# An antibody Fv against a Thiotrichaceae peroxiredoxin

The target is a peroxiredoxin from Thiotrichaceae, possibly a single domain of the protein. Its binding site combines helices with neighbouring loops.

Target sequence: MTTHTSKNDDNPPKKRRWLRWLLEALVILAIIFGVRTWQQRGMLEGEAPDFERTVLSGEVIHLDDYRGKPVLLHFWASWCPMCELEQSSITGIANDWKVITIAFQSGGTEEVQRYMERKGITEWVTVVDEDGSLANQYGIKGVPTSYVLDEEGMIRFREVGLTSGWGLRLRLWMADWLV

Starting Fv: VH: DVQLQESGPSLVKPSQTLSLTCSVTGDSINSGRWSWIRKFPGNRLEYMGYVISSGNTAYNPSLKSRISITRDTSKNQYYLDLNSVTTEDTATYYCANDSIGYWGQGTLVTVSA VL: DIVLTQSPATLSVTPGNSVSLSCRASQSVLLFLHWYQQKSHESPRLLIKYATTLESGIPSRFRGRGRGTRFRLSINSVETEDFGMYFCQQILNDTSTFGGGTKLEIK

Folding the sequences together gives this model.
């Protein structure tokens, strides 16, 4: 028994198929924008608050010293499973871009350093935010949370929750272009 | 190396409070996620709850009215209190650090008259 | 609540053969699933974290696969030390849940 389907004999021209795919793409983009807008509500905009902090290596850094190139600010915690899942992505990005990580409410210098040794992330440039004051200054409500700054220190992208490494790299690349 | 050790009574009477201590060595409880987990006869595991660096807790909803997890960072210990126990609370109780996958040896607690 | 259903409940195998254990979640847990082994009178031992990542010190004969709602733990060439209970755990929620376990026993 042979089933015969007359597909393309009466099909509309290419422009109807083209229009349908365009509409599907627009719907997908609208969903993406809607989700991103909802996730970003209450986050900081504009110029990133400056800070001066001692990183785990003992060096004193100022956020303003990182002007001239895009910067990823990445907030994480030692008790956060999503943050652990992102560790390899953040490590990879740090090889190519300026990354400052902030250890949110994960103990003091010794505790954070020990955790980073166990996870193999000791090469991260990391600020210890034991009491959460820096996270509060940045409006952080949960971890992981990332800010992408442009070369002038302006917040161009804000990401809450698990984010892909290629997605963060694209945002850094776009922040470089926007200047 | 991180080591966790449970301590407390092995026998508790019904309606009393089950109180256990987890003593942690080799790391500070001021970082990470510190949990209580129990295993019932018949090999069923139940996650009871945790405390984290900030002192915040989360509890299994089925236990929320009866459970309290607290800590003492000066002693590097955290605690389980389970109120109004019944024979159904008989289990082996474990403390664990979820962040690095370390578990204590477990302590059997029997609830019987 | 996210329910984890492990199957089979008991799996009998002759050492040297390979096995595969199943864990199914009632809703997507993405990659937030761990596998544990527990031998008699021992504490659980983390084998696989985040569905596929082998924990340090765990033999390479253990392999995790899956995402979303369907997960498997494979053991190539089972050794006598591998017999015991195996549990999956979802860690997506603040308080997690465990599967009912699979007993791996000698055939």
């Amino acid at each position: 028994m042979t089933t015969h389907t007359s597909k393309n004999d009466d099909n509309p021209p290419k422009k109807r198929r083209w229009l349908r795919w365009l509409l599907e793409a627009l719907v997908i983009l609208a969903i993406i924008f809607g989700v991103r807008t909802w996730q970003q509500r209450g986050m900081l905009e504009g110029e990133a608050p400056d800070f001066e902090r001692t990183v785990l290596s003992g060096e004193v850094i100022h956020l303003d010293d990182y002007r001239g190139k895009p910067v990823l600010l990445h907030f994480w915690a030692s008790w956060c499973p999503m943050c652990e899942l992102e560790q390899s992505s953040i490590t990879g990005i740090a090889n190519d871009w300026k990354v400052i990580t902030i250890a949110f409410q994960s103990g003091g210098t010794e505790e954070v350093q020990r955790y980073m040794e166990r996870k193999g992330i000791t090469e991260w440039v990391t600020v210890v935010d034991e009491d959460g004051s820096l996270a509060n200054q940045y409006g952080i409500k949960g971890v992981p949370t990332s800010y992408v700054l442009d070369e002038e220190g302006m917040i161009r992208f804000r990401e809450v929750g698990l984010t892909s490494g290629w997605g963060l790299r694209l945002r850094l690349w776009m922040a470089d272009w926007l200047v | 190396d991180v080591q966790l050790q449970e301590s407390g009574p092995s026998l508790v009477k019904p309606s009393q409070t089950l109180s256990l201590t987890c003593s942690v060595t080799g790391d500070s409880i001021n970082s990470g996620r510190w949990s209580w987990i129990r295993k019932f006869p018949g090999n069923r595991l139940e996650y009871m709850g945790y405390v984290i660096s900030s002192g915040n807790t989360a509890y299994n909803p089925s236990l929320k009215s009866r459970i309290s997890i607290t800590r003492d960072t000066s002693k590097n210990q955290y605690y389980l209190d389970l109120n109004s126990v019944t024979t159904e609370d008989t289990a082996t109780y474990y403390c664990a650090n979820d962040s690095i996958g370390y578990w204590g040896q477990g302590t059997l607690v029997t609830v019987s008259a | 609540d996210i329910v984890l259903t492990q199957s089979p409940a008991t799996l009998s195998v002759t050492p040297g053969n390979s096995v595969s254990l199943s864990c199914r979640a009632s809703q997507s847990v993405l990659l937030f699933l761990h596998w544990y082994q527990q031998k008699s009178h021992e504490s659980p031992r983390l084998l696989i974290k985040y569905a596929t990542t082998l924990e340090s010190g765990i033999p390479s004969r253990f392999r995790g696969r899956g995402r979303g709602t369907r997960f498997r733990l494979s053991i190539n060439s089972v050794e006598t030390e591998d017999f015991g209970m195996y549990f999956c755990q979802q860690i997506l929620n603040d308080t997690s849940t465990f599967g009912g376990g699979t007993k791996l026993e000698i055939k």

The target's helices contribute Pro81, Met82, Glu84, Leu85, Glu111, Arg114, Tyr115, Arg118 and Lys119, and its loops contribute Ser78, Trp79, Gln105, Ser106, Gly107 and Leu162. Antibody residues are labelled heavy-chain or light-chain and numbered sequentially along each chain.

All structures and binding effects here come from computation, not measurement. Each step makes replacements in the template, the best design so far, and is compared with it.

## 1. Light-chain Tyr50

The model suggests that changing light-chain tyrosine 50 to isoleucine leaves affinity far lower. In CDR-L2, the tyrosine lies against target Pro81, Glu84 and Leu85 and hydrogen-bonds to Glu84 and the Pro81 backbone. Isoleucine has neither ring nor hydroxyl, which may explain why the variant cannot be placed reliably. The template is unchanged.

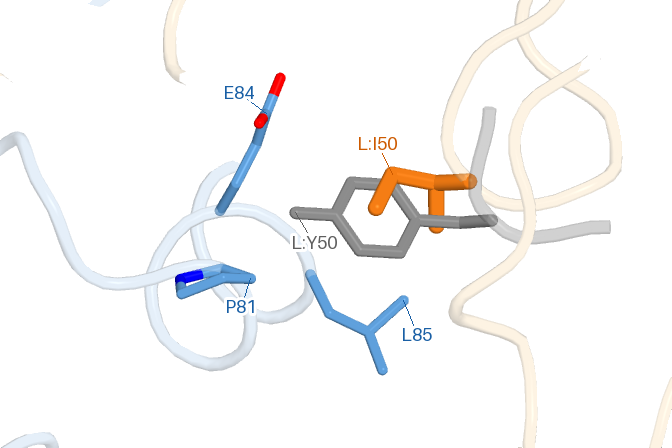
Light-chain tyrosine 50 to isoleucine near target Pro81, Glu84 and Leu85, with the old side chain gray, the new one orange and target residues blue. Throughout, dashed lines are the polar contacts of just the one model drawn; some don't hold up in repeat predictions, and the text doesn't count them.

## 2. Heavy-chain Ser54 and light-chain Leu30

With heavy-chain serine 54 changed to proline and light-chain leucine 30 to isoleucine, the Fv is predicted to bind more tightly. In CDR-H2, the serine only grazes target Gln105, whereas proline rests against it, although heavy-chain Ser53 loses its hydrogen bond to the Gln105 backbone. Light-chain position 30, in CDR-L1, makes no lasting contact either way. Proline may help through packing and loop stiffening, but its effect is not isolated. Both replacements enter the template.

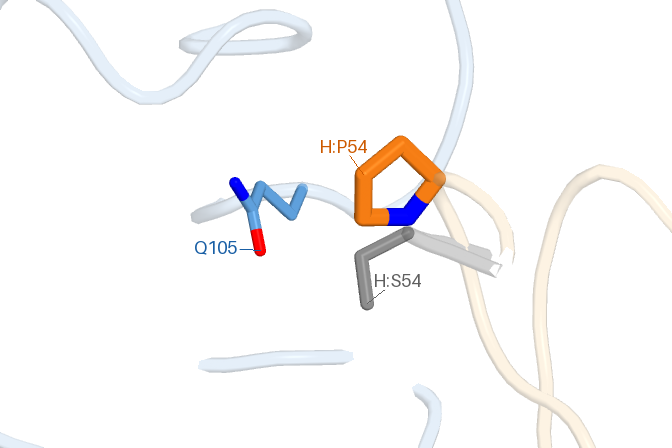
Heavy-chain serine 54 to proline beside target Gln105.

## 3. Light-chain Ile91

Following the replacement of light-chain isoleucine 91 with leucine, the Fv is expected to bind about as strongly as before. This CDR-L3 isoleucine touches target Pro81, while leucine makes no consistent contact, suggesting that this packing contributes little here. The template keeps isoleucine.

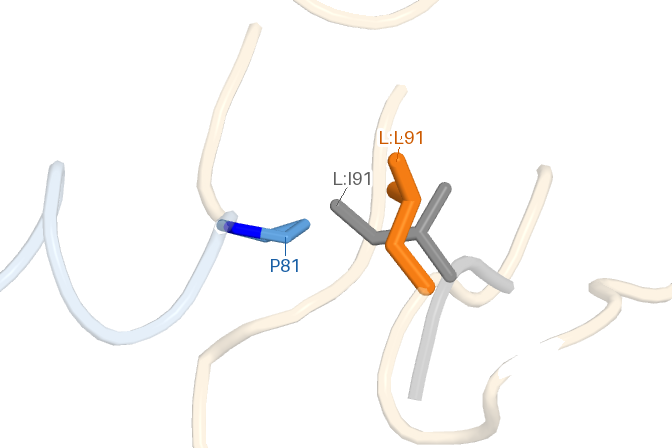
Light-chain isoleucine 91 to leucine near target Pro81.

## 4. Heavy-chain Asn30, Arg33 and Ser53

Heavy-chain asparagine 30 to methionine, arginine 33 to valine and serine 53 to glutamate: a much worse predicted binder. In the template, Asn30 of CDR-H1 hydrogen-bonds to target Glu130 and, backbone to backbone, to Gly107. Heavy-chain Arg33 lies along target Trp79 and Pro81, while heavy-chain Ser53 merely brushes the site. Losing a polar amide and a long side chain could both matter, but the variant has no dependable pose and blame cannot be divided. None is kept.

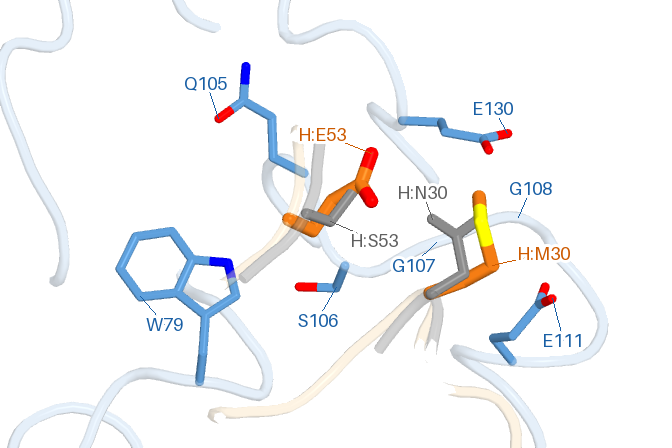
Heavy-chain asparagine 30 to methionine and serine 53 to glutamate, laid onto the template's pose near target Trp79, Gln105, Gly107, Glu111 and Glu130.

## 5. Light-chain Tyr50 and Leu92

Changing light-chain tyrosine 50 to aspartate and leucine 92 to phenylalanine seems, in the model, to hurt binding badly. Aspartate still touches target Leu85 but loses the tyrosine's hydrogen bonds and brings a negative charge near target Glu84, a plausible source of repulsion. In CDR-L3, the leucine skims target Met82, and phenylalanine finds no stable partner. Heavy-chain Pro54 gains contact with target Trp79, but the pair is discarded.

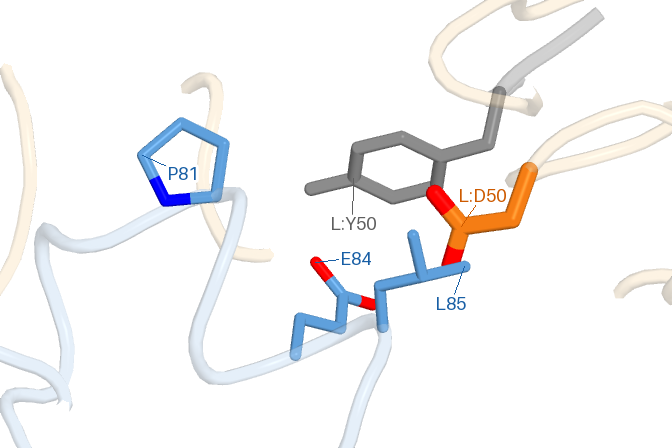
Light-chain tyrosine 50 to aspartate near target Pro81, Glu84 and Leu85.

## 6. Light-chain Tyr50

Given light-chain tyrosine 50 to asparagine, the variant is expected to fall far short of the template. Of the tyrosine's contacts, only that with target Leu85 survives, though heavy-chain Ser53 regains its bond to target Gln105. Asparagine is neutral, so repulsion alone cannot explain the losses at this position. Isoleucine, aspartate and asparagine all lack the tyrosine's reach and broad ring, the likelier common cause. Tyrosine stays.

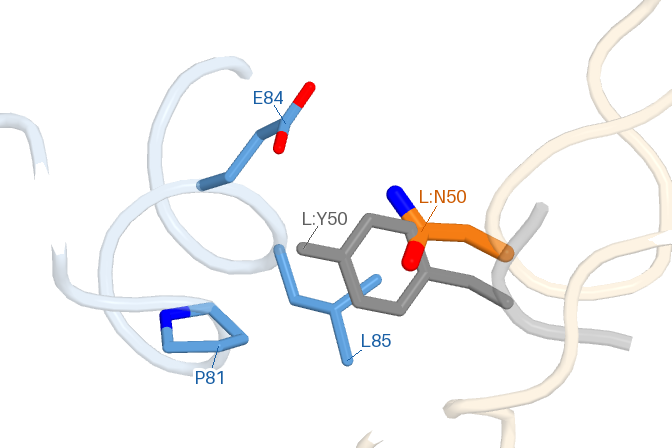
Light-chain tyrosine 50 to asparagine near target Pro81, Glu84 and Leu85.

## 7. Heavy-chain Ser99 and light-chain Asp94

The model suggests that heavy-chain serine 99 to aspartate, with light-chain aspartate 94 to phenylalanine, lowers affinity. In CDR-H3, Ser99 hydrogen-bonds to the backbone of target Ser78 and, through its own backbone, to target Lys119. Aspartate trades these bonds for salt bridges with target Arg118 and Lys119, but also approaches target Glu84, whose like charge may offset the gain. Light-chain position 94 has no regular contact before or after. Neither replacement is kept.

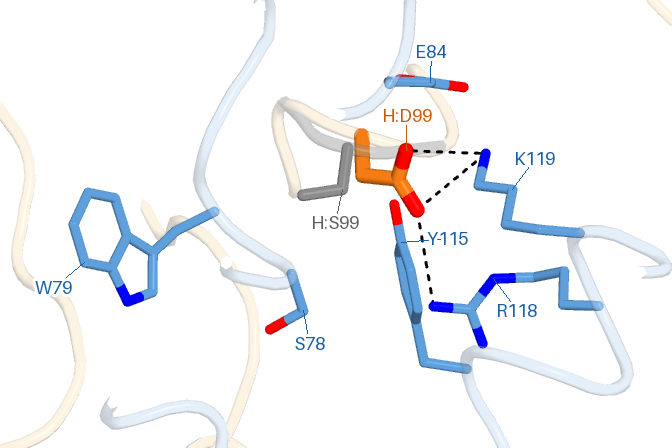
Heavy-chain serine 99 to aspartate near target Ser78, Glu84, Arg118 and Lys119.

## 8. Heavy-chain Ser31

Once heavy-chain serine 31 is changed to phenylalanine, the Fv is predicted to bind far more loosely. This CDR-H1 serine sits against target Glu111 and hydrogen-bonds to Ser78 and the Ser106 backbone. A bulky ring without a hydroxyl probably cannot fit this polar niche, and no trustworthy complex emerges. Serine stays.

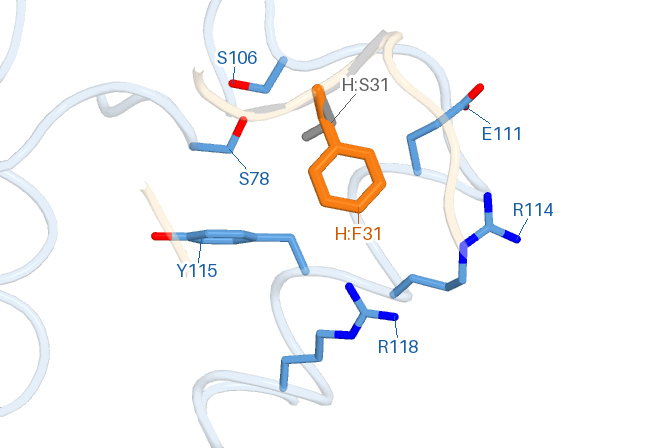
Heavy-chain serine 31 to phenylalanine near target Ser78, Ser106 and Glu111.

## 9. Heavy-chain Asp27, light-chain Tyr50 and Ile91

Following heavy-chain aspartate 27 to tyrosine, light-chain tyrosine 50 to arginine and light-chain isoleucine 91 to threonine, predicted binding is much weaker. In CDR-H1, Asp27 forms salt bridges with target Arg114 and Arg118, which a neutral tyrosine cannot do. The light-chain replacements remove two side chains that touch target Pro81. The variant's placement is uncertain and the effects cannot be separated. The template stands.

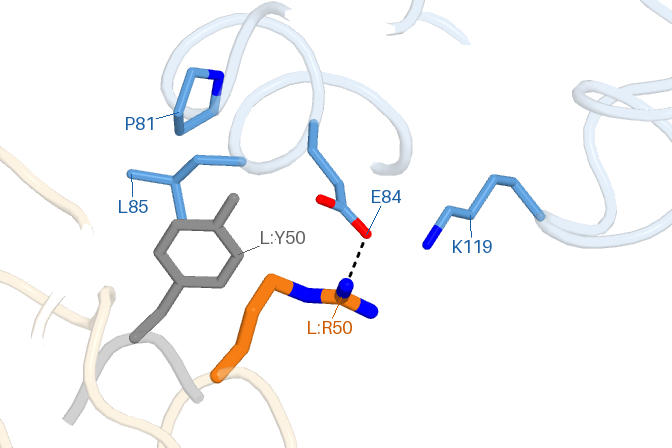
Light-chain tyrosine 50 to arginine near target Pro81, Glu84, Leu85 and Lys119.

## 10. Heavy-chain Arg33

Heavy-chain arginine 33 to glutamate: a far worse binder in the model. The arginine's contacts with target Trp79 and Pro81 are packing rather than salt bridges, and its flat, positive end is well suited to an aromatic neighbour. Glutamate is shorter and negative, and yields no reliable pose. Like the valine in step 4, it may lack the reach to cover this surface. Arginine stays.

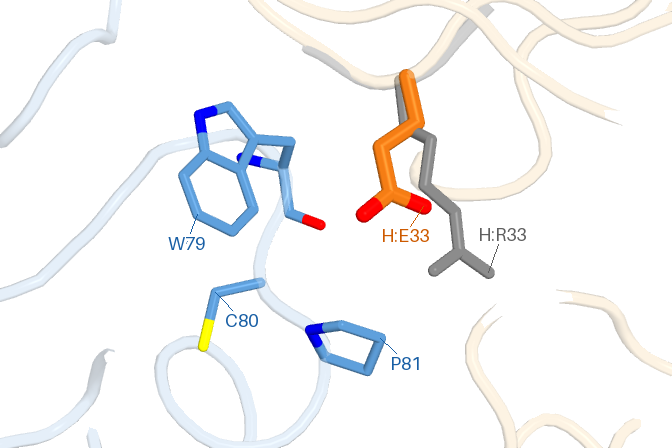
Heavy-chain arginine 33 to glutamate, laid onto the template's pose near target Trp79, Cys80 and Pro81.

## 11. Heavy-chain Asn30 and Asn56, light-chain Ile91

Together, heavy-chain asparagine 30 to aspartate, heavy-chain asparagine 56 to glutamate and light-chain isoleucine 91 to valine seem to hurt predicted binding severely. Aspartate puts a negative charge where the asparagine meets target Glu111 and Glu130, so repulsion is plausible. Heavy-chain Asn56, in CDR-H2, only grazes target Gln105, and valine shortens the light-chain residue beside target Pro81. The model settles on no pose, leaving the cause open. All are dropped.

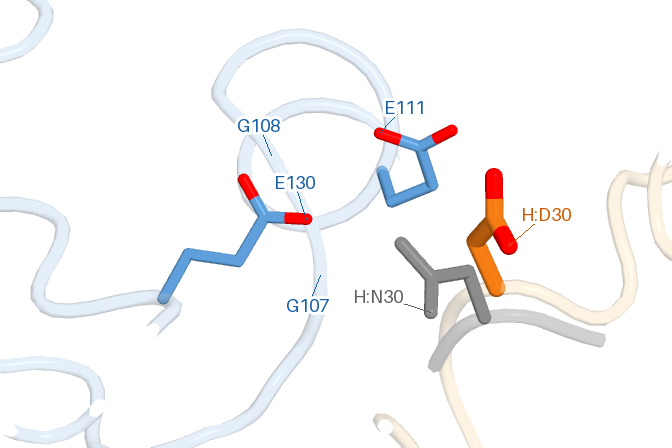
Heavy-chain asparagine 30 to aspartate near target Gly107, Glu111 and Glu130.

## 12. Heavy-chain Ile100

Given heavy-chain isoleucine 100 to tryptophan, the variant is expected to surpass the template in binding. The CDR-H3 isoleucine hardly reaches target Arg118 and Lys119, whereas tryptophan nestles against Ser78, Tyr115 and Arg118. Its large ring presumably fills space that isoleucine leaves open, outweighing the loss of heavy-chain Ser99's hydrogen bonds. Tryptophan enters the template.

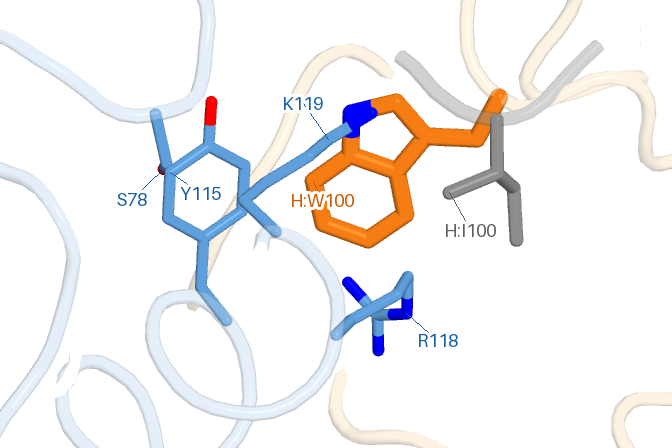
Heavy-chain isoleucine 100 to tryptophan among target Ser78, Tyr115, Arg118 and Lys119.

## 13. Heavy-chain Ile52 and Tyr102

The model suggests that heavy-chain isoleucine 52 to tyrosine, with heavy-chain tyrosine 102 to glutamate, leaves affinity lower. Position 52, in CDR-H2, contacts target Trp79 either way. In CDR-H3, glutamate turns a glancing contact with target Arg118 into a salt bridge, but heavy-chain Asp27 loses its own bridge to that arginine, so the acids may be competing. Heavy-chain Pro54 also leaves target Gln105, while heavy-chain Ser53 and Ser99 recover their hydrogen bonds. Neither replacement is kept.

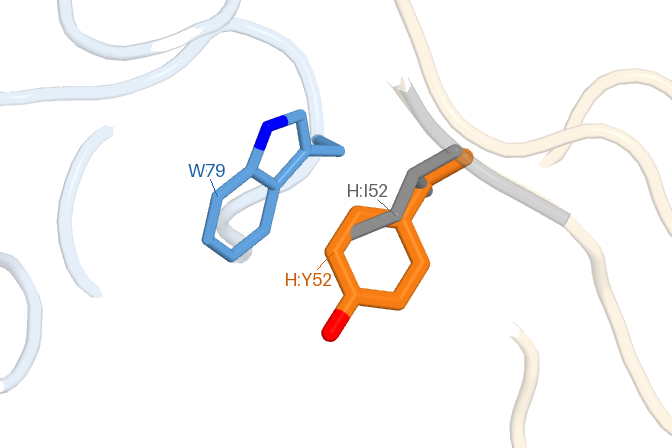
Heavy-chain isoleucine 52 to tyrosine beside target Trp79.

## 14. Heavy-chain Ser53, light-chain Phe32 and Ile91

With heavy-chain serine 53 changed to glycine, light-chain phenylalanine 32 to leucine and light-chain isoleucine 91 to leucine, the Fv is predicted to bind more tightly. Glycine gives up only faint contacts. Light-chain Leu32, in CDR-L1, still covers target Pro81, Met82 and Leu85, while contact with Leu162 passes to light-chain Ile30. Light-chain Leu91 touches target Pro81 this time.

Heavy-chain Trp100 gains a hydrogen bond to the target Ser78 backbone, and heavy-chain Asn30 switches its bond from target Glu130 to Glu111. Light-chain Lys49 loses a salt bridge to target Glu84, and light-chain Tyr50 its bond to the Pro81 backbone. The interface may be settling into a better fit, though no single replacement can be credited. All three enter the template.

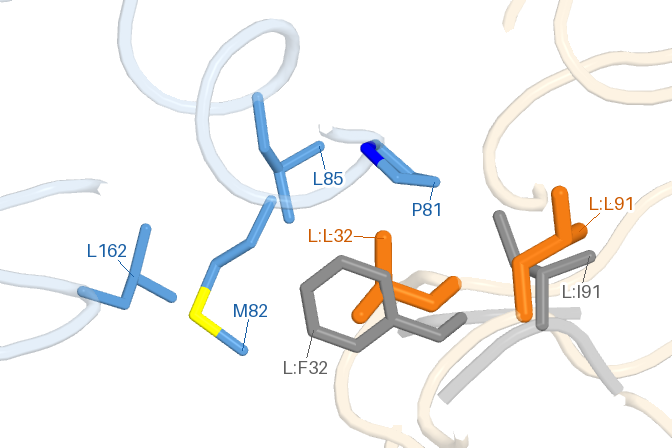
Light-chain phenylalanine 32 to leucine and isoleucine 91 to leucine near target Pro81, Met82, Leu85 and Leu162.

## 15. Heavy-chain Gly32 and light-chain Leu91

Following heavy-chain glycine 32 to serine and light-chain leucine 91 to glycine, the Fv is expected to bind much more weakly. The CDR-H1 serine keeps the backbone bond to target Ser78, but heavy-chain Asn30 and Trp100 lose their hydrogen bonds to the target. Light-chain Gly91 scarcely reaches target Pro81, while heavy-chain Pro54 picks up target Trp79. Crowding in CDR-H1, a gap at CDR-L3, or both could be responsible. The template stands.

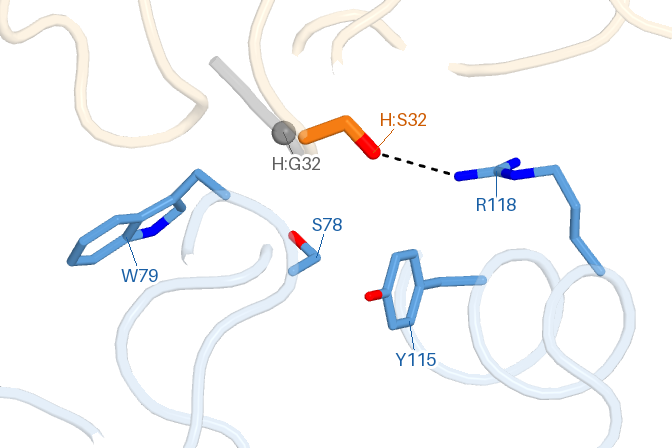
Heavy-chain glycine 32 to serine near target Ser78, Trp79, Tyr115 and Arg118.

## 16. Heavy-chain Ser28 and Trp100, light-chain Leu91

Heavy-chain serine 28 to arginine, heavy-chain tryptophan 100 to threonine and light-chain leucine 91 to tryptophan: a much poorer predicted binder. In CDR-H1, arginine touches target Glu111 but loses the serine's hydrogen bond and forms no salt bridge. Threonine only brushes target Arg118, leaving Ser78 and Tyr115 without the ring, probably part of the cost. Light-chain Trp91 still meets target Pro81, while heavy-chain Asn30 loses its backbone bond to target Gly107. None is kept.

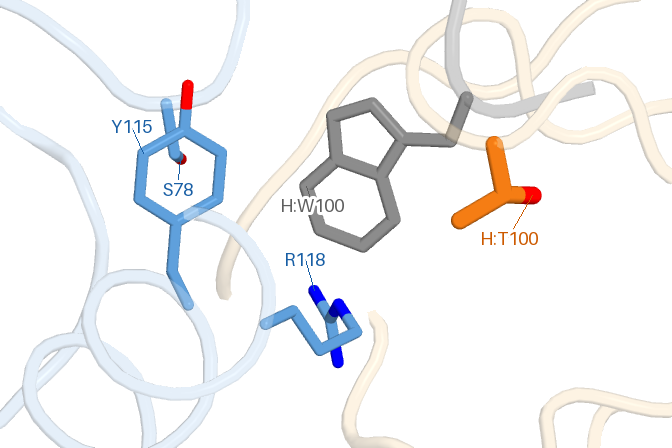
Heavy-chain tryptophan 100 to threonine near target Ser78, Tyr115 and Arg118.

## 17. Heavy-chain Ile52 and Trp100, light-chain Leu91

Changing heavy-chain isoleucine 52 to valine, heavy-chain tryptophan 100 to valine and light-chain leucine 91 to isoleucine seems, in the model, to hurt binding greatly. The valines shrink the side chains facing target Trp79 and Tyr115, and isoleucine restores the original residue beside target Pro81. No reliable complex forms. Losing the tryptophan is a likely contributor, consistent with step 12, though it is not isolated here. The template stands.

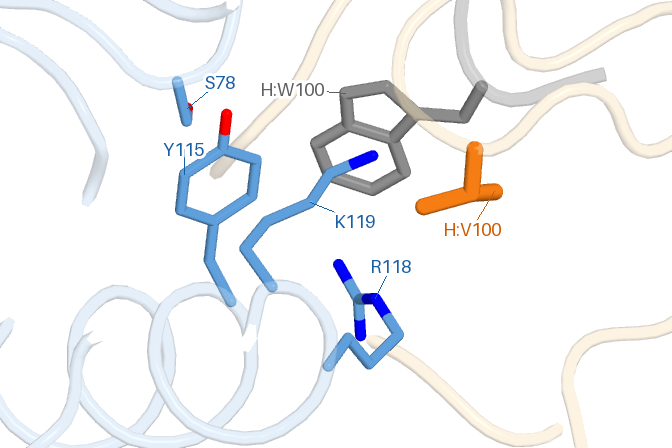
Heavy-chain tryptophan 100 to valine near target Ser78, Tyr115, Arg118 and Lys119.

## The best design

The template from step 14 is the best overall, with a confidently modelled interface and far better predicted binding than the starting Fv. It carries heavy-chain Gly53, Pro54 and Trp100, and light-chain Ile30, Leu32 and Leu91.

Final Fv: VH: DVQLQESGPSLVKPSQTLSLTCSVTGDSINSGRWSWIRKFPGNRLEYMGYVIGPGNTAYNPSLKSRISITRDTSKNQYYLDLNSVTTEDTATYYCANDSWGYWGQGTLVTVSA VL: DIVLTQSPATLSVTPGNSVSLSCRASQSVILLLHWYQQKSHESPRLLIKYATTLESGIPSRFRGRGRGTRFRLSINSVETEDFGMYFCQQLLNDTSTFGGGTKLEIK

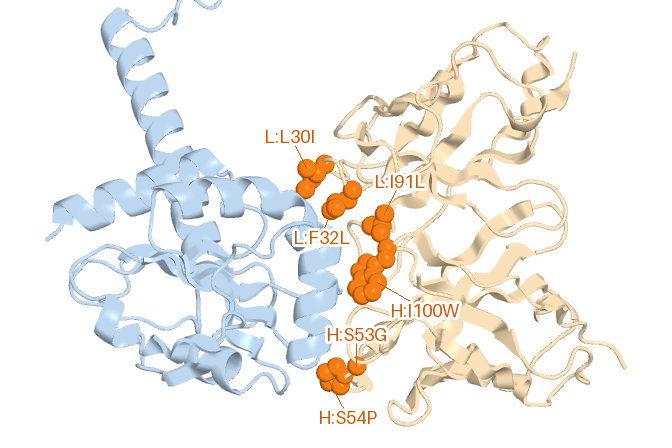
The final complex, with the target pale blue, the Fv pale orange and side chains that differ from the start as orange spheres.

## What the target wants

Single replacements give the clearest evidence. The predictions favor tryptophan at heavy-chain 100 against target Ser78, Tyr115 and Arg118, and tyrosine at light-chain 50 across target Pro81, Glu84 and Leu85. They also favor a small hydrogen-bonding serine at heavy-chain 31, and arginine at heavy-chain 33 along target Trp79 and Pro81.

Combined replacements give weaker support to the rest. In the heavy chain, the predictions favor acidic Asp27 facing target Arg114 and Arg118, neutral polar Ser28 and Asn30 at target Glu111, tiny Gly32 beside target Ser78, and Ile52 and Pro54 against target Trp79 and Gln105. In the light chain, they favor medium aliphatic side chains at 30, 32 and 91 over target Pro81, Met82, Leu85 and Leu162.

The predictions disfavor removing either aromatic anchor, adding bulk at heavy-chain 31 and making heavy-chain 33 acidic. Variants that put acids near target Glu84 or Glu111 also fare worse, and a new salt bridge is no sign of a predicted gain when other contacts are lost.